User: What surface of the target does this binder cover? The target is a BlaI/MecI/CopY family transcriptional regulator from Eubacteriales, and the binder is an 80-residue minibinder.

Target: MEQLSKSEKQIMDTFWNSPQPLPASDLLSACVGRTWKARSVFPLVKKLIEKGVLAEVGCVRRGKTYARTFQPAFSRVEYWAEIIKQEDMDGDQLSELTDLLAQHKRSLDLA

Starting binder: HSPYEGVSMEKMMYMLRKKMKVTKLAIKKGKLDLARKLRKKLNAFADIIRSNPLLNAYYSDDIMEIQLTLKEDIEEAAAQ

Computed backbone of the complex, before any changes:
């Protein structure tokens, strides 16, 4: 599973925060701090599907336009777990990672 | 899709992309009134494509990409 570009991460964050599937055109207004041109939304979504992190799940009619709808193939946590699994860490390294993540979570809970 | 239908669908999109190229050339030459007229004709042709539910479902995102590209190119050229 490939790492996400900056634009791809912005898009995936929007999908991960959405309670339901979205058409690509909804990203033009839903993506906070959007840095890419409106026309790029379609090739970016296509690339995320090719990377296997996004899946087409339906189609809706919006006036005269049909729009395909998409949702994450993995939750945010599942995605990062898959990235980490590709690093081929042994059990000791995984235990070390788990400890570092627990320290981070403790820090967030105290904030 | 049958090979016969796939060829017909590709022809319709080829014609749309040719209209996009002609519109982009008008923009490059600074003929913005012509470019706006050509974009209007392209949008009308897109409506014809979308009137076929199969073409609409299959190509709708591609058509929207073309339409957004021309809108943005004209806006950028008009802002110069």
């Amino acid at each position: 599973m490939e790492q996400l570009s900056k634009s791809e991460k912005q898009i995936m964050d929007t999908f991960w925060n959405s309670p339901q599937p979205l058409p690509a055109s909804d990203l033009l207004s839903a993506c906070v701090g959007r840095t890419w041109k409106a026309r790029s939304v379609f090739p970016l979504v296509k690339k995320l599907i090719e990377k296997g992190v996004l899946a087409e799940v339906g189609c809706v009619r919006r006036g005269k336009t049909y729009a395909r709808t998409f949702q994450p193939a993995f939750s945010r946590v599942e995605y990062w777990a898959e990235i980490i699994k590709q690093e081929d860490m042994d059990g000791d390294q995984l235990s070390e990672l788990t400890d570092l993540l627990a320290q981070h979570k403790r820090s967030l809970d105290l904030a | 899709h049958s090979p016969y239908e796939g060829v017909s669908m590709e022809k319709m999109m080829y014609m749309l992309r040719k209209k996009m190229k002609v519109t982009k050339l008008a923009i490059k030459k600074g003929k913005l009134d012509l470019a706006r007229k050509l974009r209007k004709k392209l949008n009308a042709f897109a409506d014809i494509i979308r009137s076929n539910p199969l073409l609409n479902a299959y190509y709708s995102d591609d058509i929207m990409e073309i339409q957004l590209t021309l809108k943005e190119d004209i806006e950028e050229a008009a802002a110069q």

Reply: It covers a helical patch containing target A38, R39 and F42, the neighboring loop residue K37, and a strand carrying T65 and Y66, mostly with its own third helix. The structures are modeled, so every binding effect here is a prediction, not a measurement. Each mutant is built on the template, the best design so far.

User: What is the predicted verdict on R to A at position 50, L to T at 68, T to Q at 69 and E to L at 72: tighter, looser or the same?

Reply: Looser. In the template, binder R50 rests on target T65, while binder L68, T69 and E72 gather around target A38 and R39. The mutant cannot be placed reliably. Leucine cannot reproduce E72's salt bridge to R39 or its hydrogen bond to the A38 backbone, though any of the four mutations could contribute.

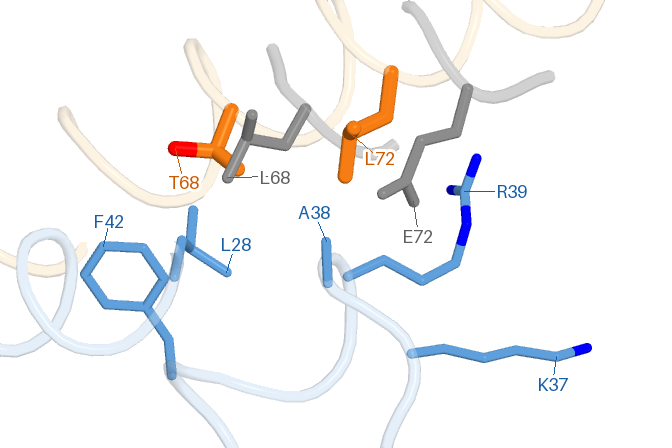
Binder E to L at 72 and L to T at 68 near target A38, R39 and F42, with old side chains gray, new ones orange and target residues blue. The close-ups each come from a single predicted structure, whose polar contacts are dashed; the text counts only contacts that most of the models share.

User: Could A to Y at position 57 with E to L at 65 boost predicted affinity?

Reply: No, the pair is expected to reduce it. On the third helix, binder A57 sits against target Y66, and binder E65 against target F42. The mutant has no dependable pose, so crowding by the tyrosine is only a possibility.

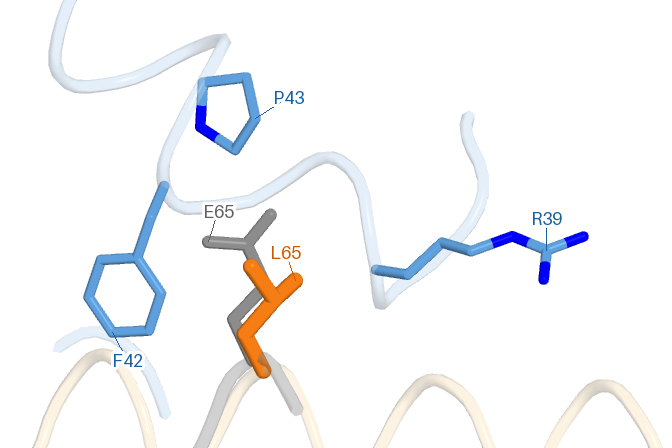
Binder E to L at 65, with target R39, F42 and P43.

User: By your best estimate, do A to S at position 57, Y to F at 58, S to P at 60 and E to R at 72 strengthen, weaken or preserve binding?

Reply: They weaken it, by this prediction, and leave the binder's placement uncertain. Proline removes the hydroxyl of binder S60, a residue that hydrogen-bonds to the target Y66 backbone, and may distort the helix. Arginine at 72 would face the like charge of target R39. These effects cannot be separated here.

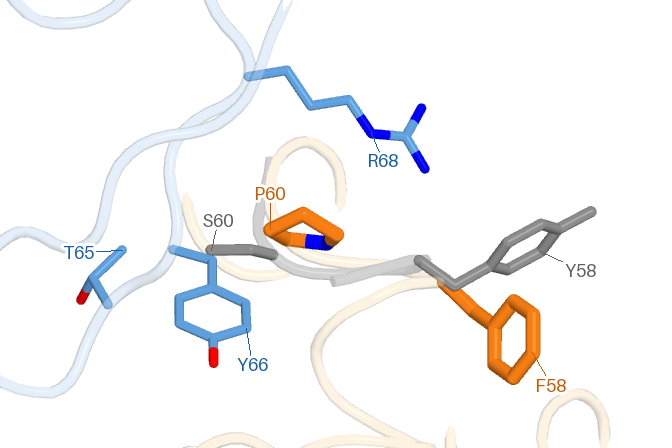
Binder Y to F at 58 and S to P at 60, laid onto the template's pose beside target T65, Y66 and R68.

User: Tighter, looser or the same for M to Q at position 64?

Reply: Looser, as modeled. Binder M64 lies mid-helix against target F42 and T65. Glutamine is similar in length but polar, so it probably suits the aromatic ring less well. No trustworthy pose emerges to confirm that.

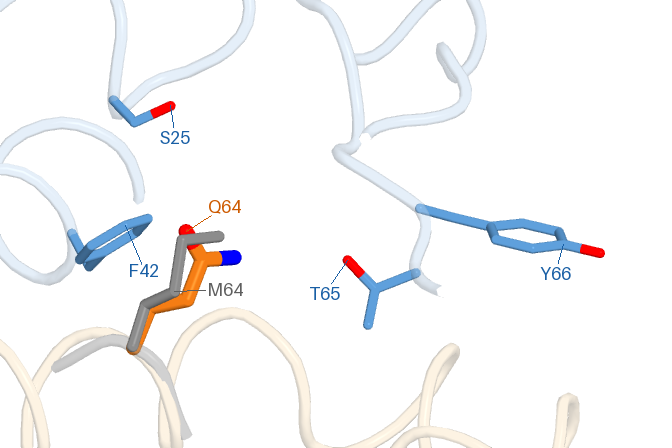
Binder M to Q at 64, with target S25, F42, T65 and Y66.

User: Could S to N at position 60 improve binding?

Reply: Yes, it is predicted to, and this mutant becomes the template. Binder S60 touches target Y66 and bonds to its backbone, whereas N60 leans on target T65. Meanwhile binder A57 reaches target A67, and binder Y58 gains a hydrogen bond to target E56. The benefit may come from this wider fit along the strands.

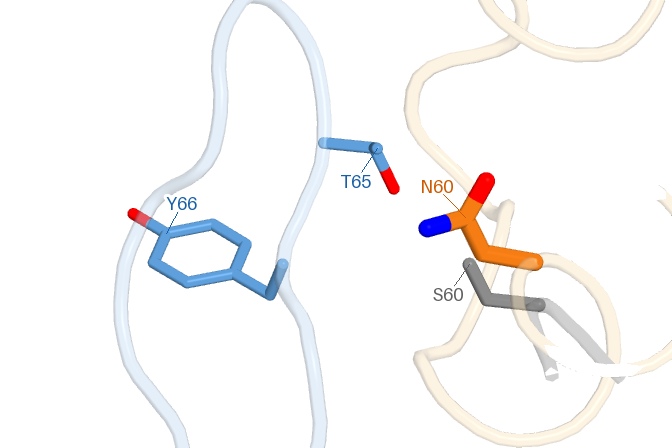
Binder S to N at 60, with target T65 and Y66.

User: What is your estimate for D to E at position 47?

Reply: Predicted binding is preserved, and the template keeps D47. Neither acid at this second-helix position makes lasting contact with the target, which may be why the extra length matters little.

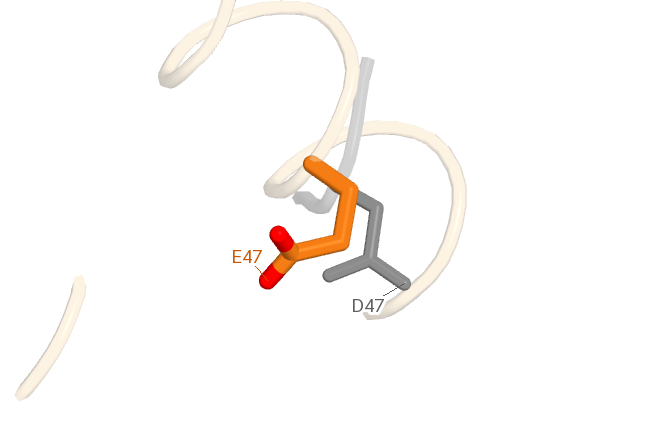
Binder D to E at 47, with no target residue close enough to show.

User: And the verdict on M to L at position 64?

Reply: About the same computed binding, so M64 stays. In this template it touches target S25 and F42, while leucine touches only F42. A hydrophobic side chain against that ring appears to be enough.

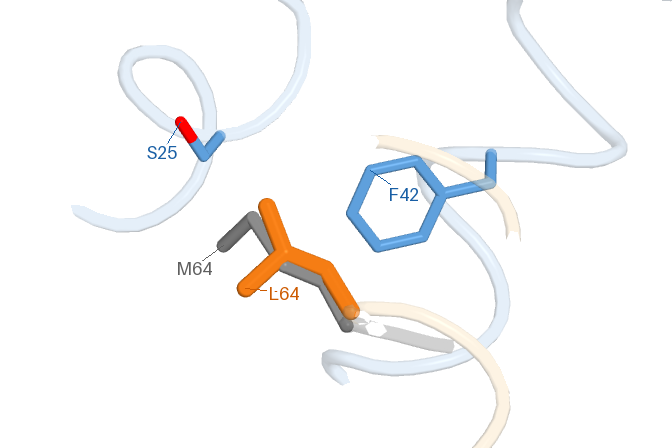
Binder M to L at 64, with target S25 and F42.

User: Could D to Y at position 61 raise affinity?

Reply: No, predicted affinity falls sharply. Binder D61, on the third helix, lies against target F42 and forms a salt bridge with target R68. Tyrosine removes the charge and adds bulk, either of which could explain why the mutant finds no reliable pose.

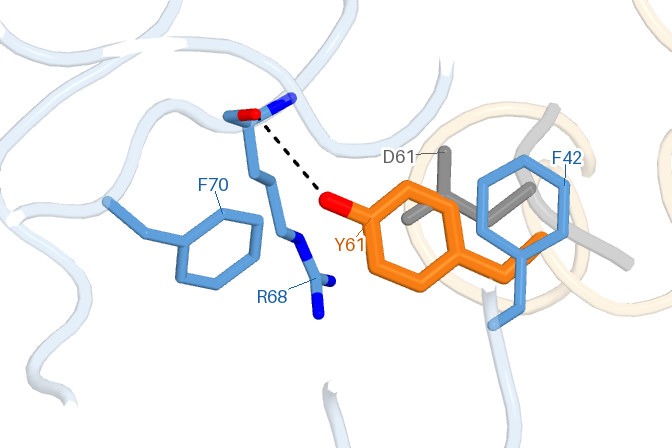
Binder D to Y at 61, with target F42, R68 and F70.

User: Do L to N at position 55 and M to L at 64 strengthen, weaken or preserve binding?

Reply: They strengthen it, as modeled, and both enter the template. In the binder's loop, L55 rests on target T65, which N55 only grazes. Binder L64 keeps target F42 but not S25. Binder Y58 now packs against target E56 and binder D61 against target R68, while binder L68 trades target R39 for the hydrophobic L28. Since L64 alone is neutral, the gain probably needs N55, either by itself or in combination.

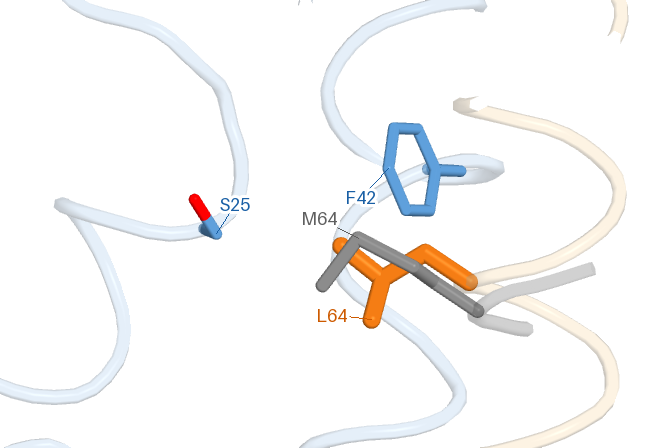
Binder M to L at 64, beside target S25 and F42.

User: Tighter, looser or the same for N to S at position 60?

Reply: Tighter, by prediction, so serine returns to the template. Here binder N60 touches target T65 and bonds to the Y66 backbone, while S60 packs against Y66. Binder R50 switches from packing to hydrogen bonding with T65, and binder D61 gains a bond to the target R68 backbone. The preference at 60 seems to depend on its neighbors, which now include N55 and L64.

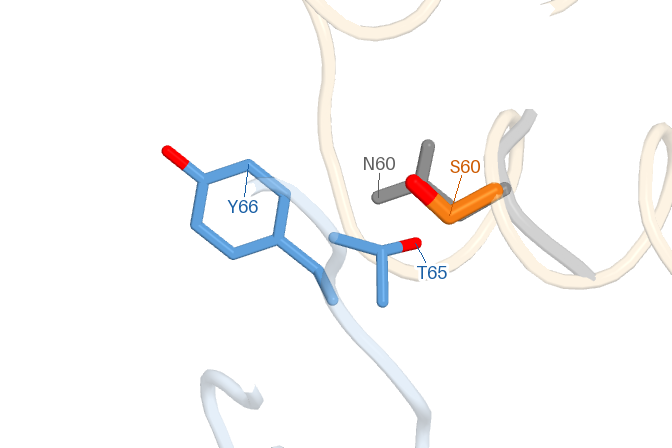
Binder N to S at 60, with target T65 and Y66.

User: Could D to E at position 47 with N to K at 52 boost binding?

Reply: No, computed binding is much weaker. Neither position holds steady contact with the target, before or after. Elsewhere, binder R50 loses its hydrogen bond to target T65, and binder Y58 its packing against target E56. Binder S60 exchanges packing on target Y66 for a backbone bond, and binder L68 regains target R39. The effect looks indirect.

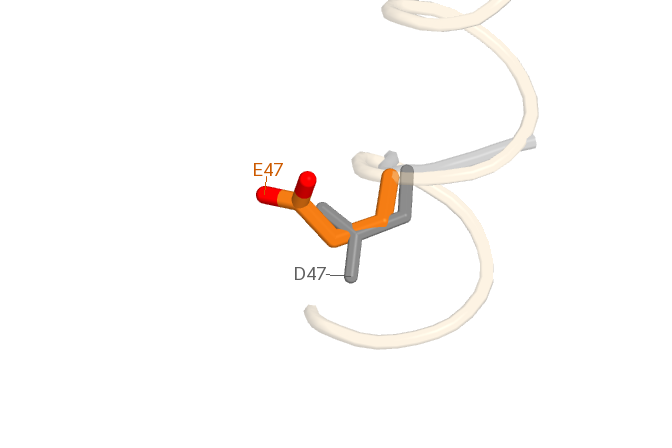
Binder D to E at 47, with no target residue near enough to draw.

User: What do you estimate for K to D at position 11 with L to M at 64?

Reply: Weaker predicted binding. Binder position 11, on the first helix, has no steady target contact with either residue, and binder M64 keeps target F42 while adding S25. The contacts do not explain the drop. Methionine and leucine are comparable in an earlier template, but that does not prove D11 responsible.

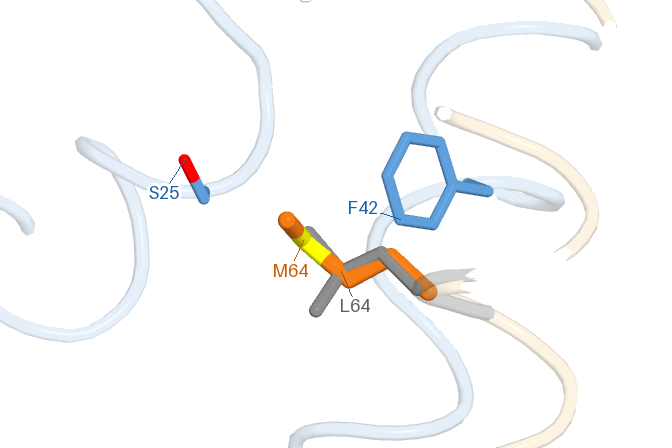
Binder L to M at 64, with target S25 and F42.

User: What is the verdict on N to K at position 52 alone?

Reply: Far looser, as modeled. Neither side chain in this binder loop steadily touches the target, yet binder R50 loses its bond to target T65, and binder Y58 loses both its bond and its packing with target E56. Lysine may shift the loop and the adjoining helices. It is enough to cause a large predicted loss without E47.

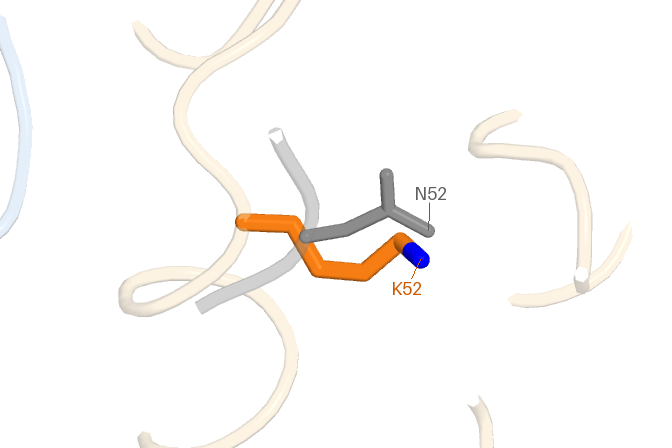
Binder N to K at 52, with no target residue close enough to show.

User: Could Y to K at position 14, R to H at 50, N to K at 52 and L to D at 54 increase affinity?

Reply: Yes, they are predicted to, and all four join the template. Binder H50 packs against target T65 where R50 makes a hydrogen bond, and binder S60 gains a bond to the target Y66 backbone. Binder positions 14, in the first helix, and 52 and 54, in the loop, have no steady target contact either way. K52 is evidently tolerated in this company. Perhaps removing R50 and adding D54 balances its charge, but no single mutation can take the credit.

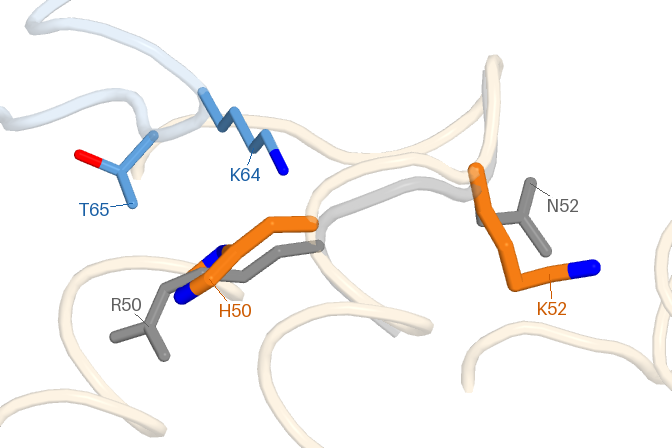
Binder R to H at 50 and N to K at 52, with target K64 and T65.

User: Does E to V at position 65 strengthen, weaken or preserve binding?

Reply: It weakens it greatly, by this prediction. Binder V65 keeps the glutamate's contact with target F42 and adds R39. Binder L64 also reaches target S25, and binder E72 pairs with target R34. However, binder A57 leaves target R68, and binder Y58 lets go of target E56. Valine, branched close to the backbone and less suited to helices, may reseat the helix at the expense of the strand contacts.

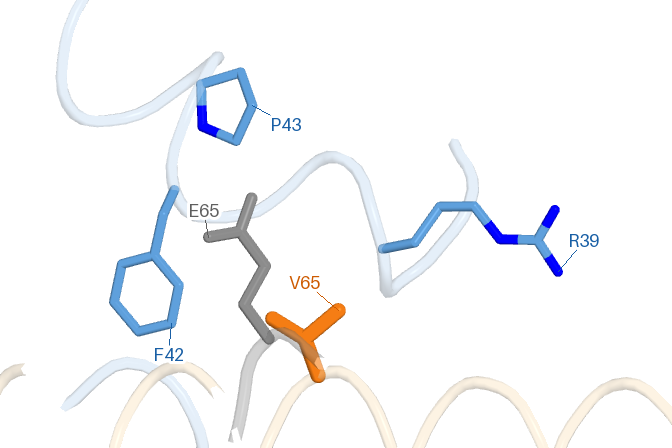
Binder E to V at 65, with target R39, F42 and P43.

User: Tighter, looser or the same for H to W at position 50 with A to Y at 57?

Reply: Much looser, as computed. Binder W50 still meets target T65, but where binder A57 nestles against target Y66, A67 and R68, Y57 retains only Y66. Binder N55 also loses Y66, and binder Y58 loses target E56. The larger rings may prop the binder away from the strands, though their shares are unknown.

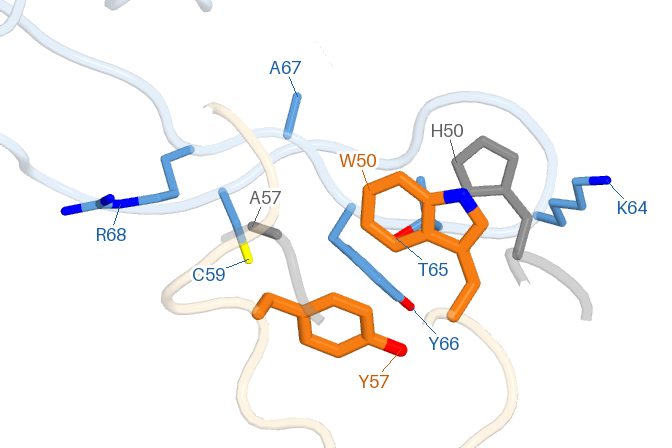
Binder A to Y at 57 and H to W at 50, with target C59, K64, T65, Y66, A67 and R68.

User: Could T to E at position 69 boost binding?

Reply: No, predicted binding stays about level, and T69 remains. Both side chains on the binder's third helix merely brush target R39. An opposite charge nearby does not guarantee a salt bridge.

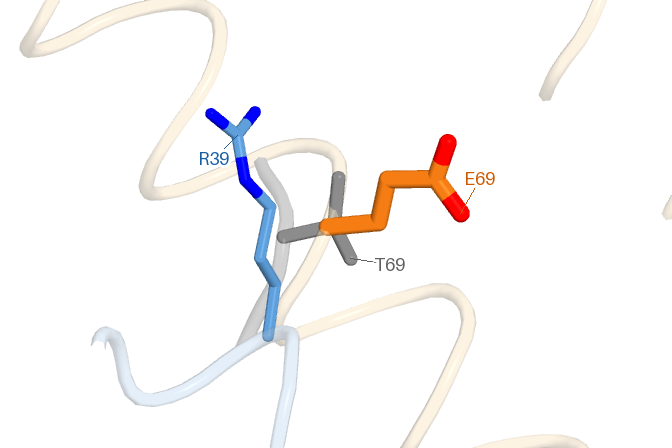
Binder T to E at 69, with target R39.

User: What is your estimate for D to I at position 61, L to R at 68, T to Q at 69 and E to A at 72?

Reply: Much weaker predicted binding, with no dependable pose. Binder D61 and E72 form salt bridges and backbone hydrogen bonds at target R68 and R39 respectively, which nonpolar side chains cannot replace. Binder position 68 would also bring a charge to the hydrophobic target L28 and A38, while binder T69 has little contact to lose. Several of these changes may share the blame.

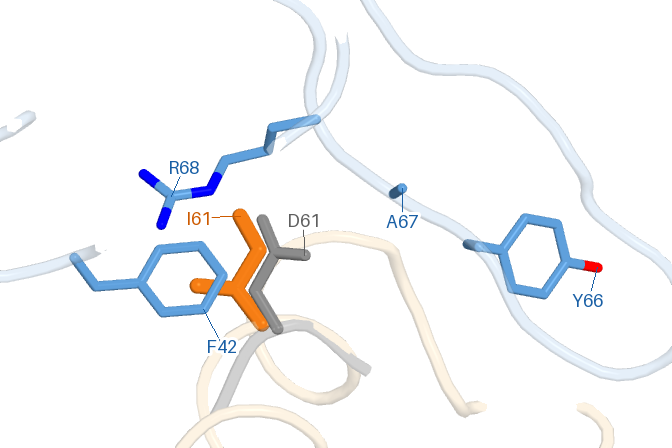
Binder D to I at 61, laid onto the template's pose beside target F42, Y66, A67 and R68.

User: Which design comes out best overall?

Reply: The current template, whose predicted binding is far better than the start's and whose interface is modeled with confidence. It carries Y to K at position 14, R to H at 50, N to K at 52, L to D at 54, L to N at 55 and M to L at 64.

Its sequence: HSPYEGVSMEKMMKMLRKKMKVTKLAIKKGKLDLARKLRKKLNAFADIIHSKPDNNAYYSDDILEIQLTLKEDIEEAAAQ

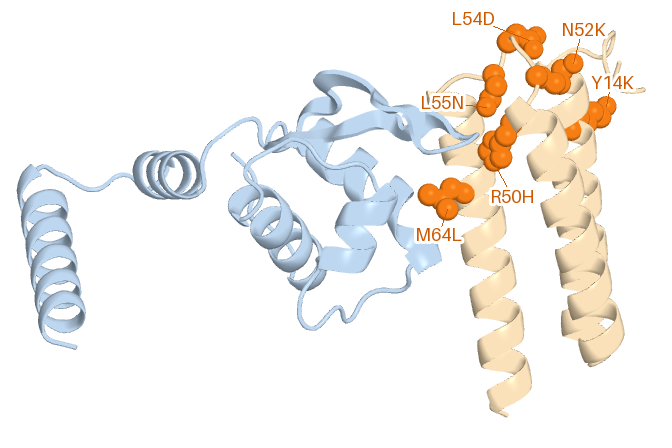
The whole final complex, with the target pale blue, the binder pale orange and side chains that differ from the start as orange spheres.

User: So what does this target want from a binder?

Reply: The predictions favor a helix with acids facing the target's basic residues: binder D61 for target R68, and binder E72, D73 and E76 for the patch at target K37 and R39. Between them, they favor hydrophobic packing, with leucine or methionine at binder 64 against target F42, and leucine at binder 68 against target L28 and A38.

Along the strands, they favor a small residue at binder 57, a tyrosine at 58 that bonds to target E56, and a small polar residue at binder 60 beside target Y66, with serine preferred in the later setting. Binder H50 and N55 complete the cover over target T65 and Y66. Support for binder 73 and 76 comes from contacts alone, and 50, 55, 57, 58, 68 and 72 change only in groups.

The predictions disfavor tyrosine at binder 61, glutamine at 64, valine at 65, and combinations that put a large ring at 57 or remove the acid at 72. They also favor judging the binder's loop as a unit, since K52 is costly alone yet belongs to the best design.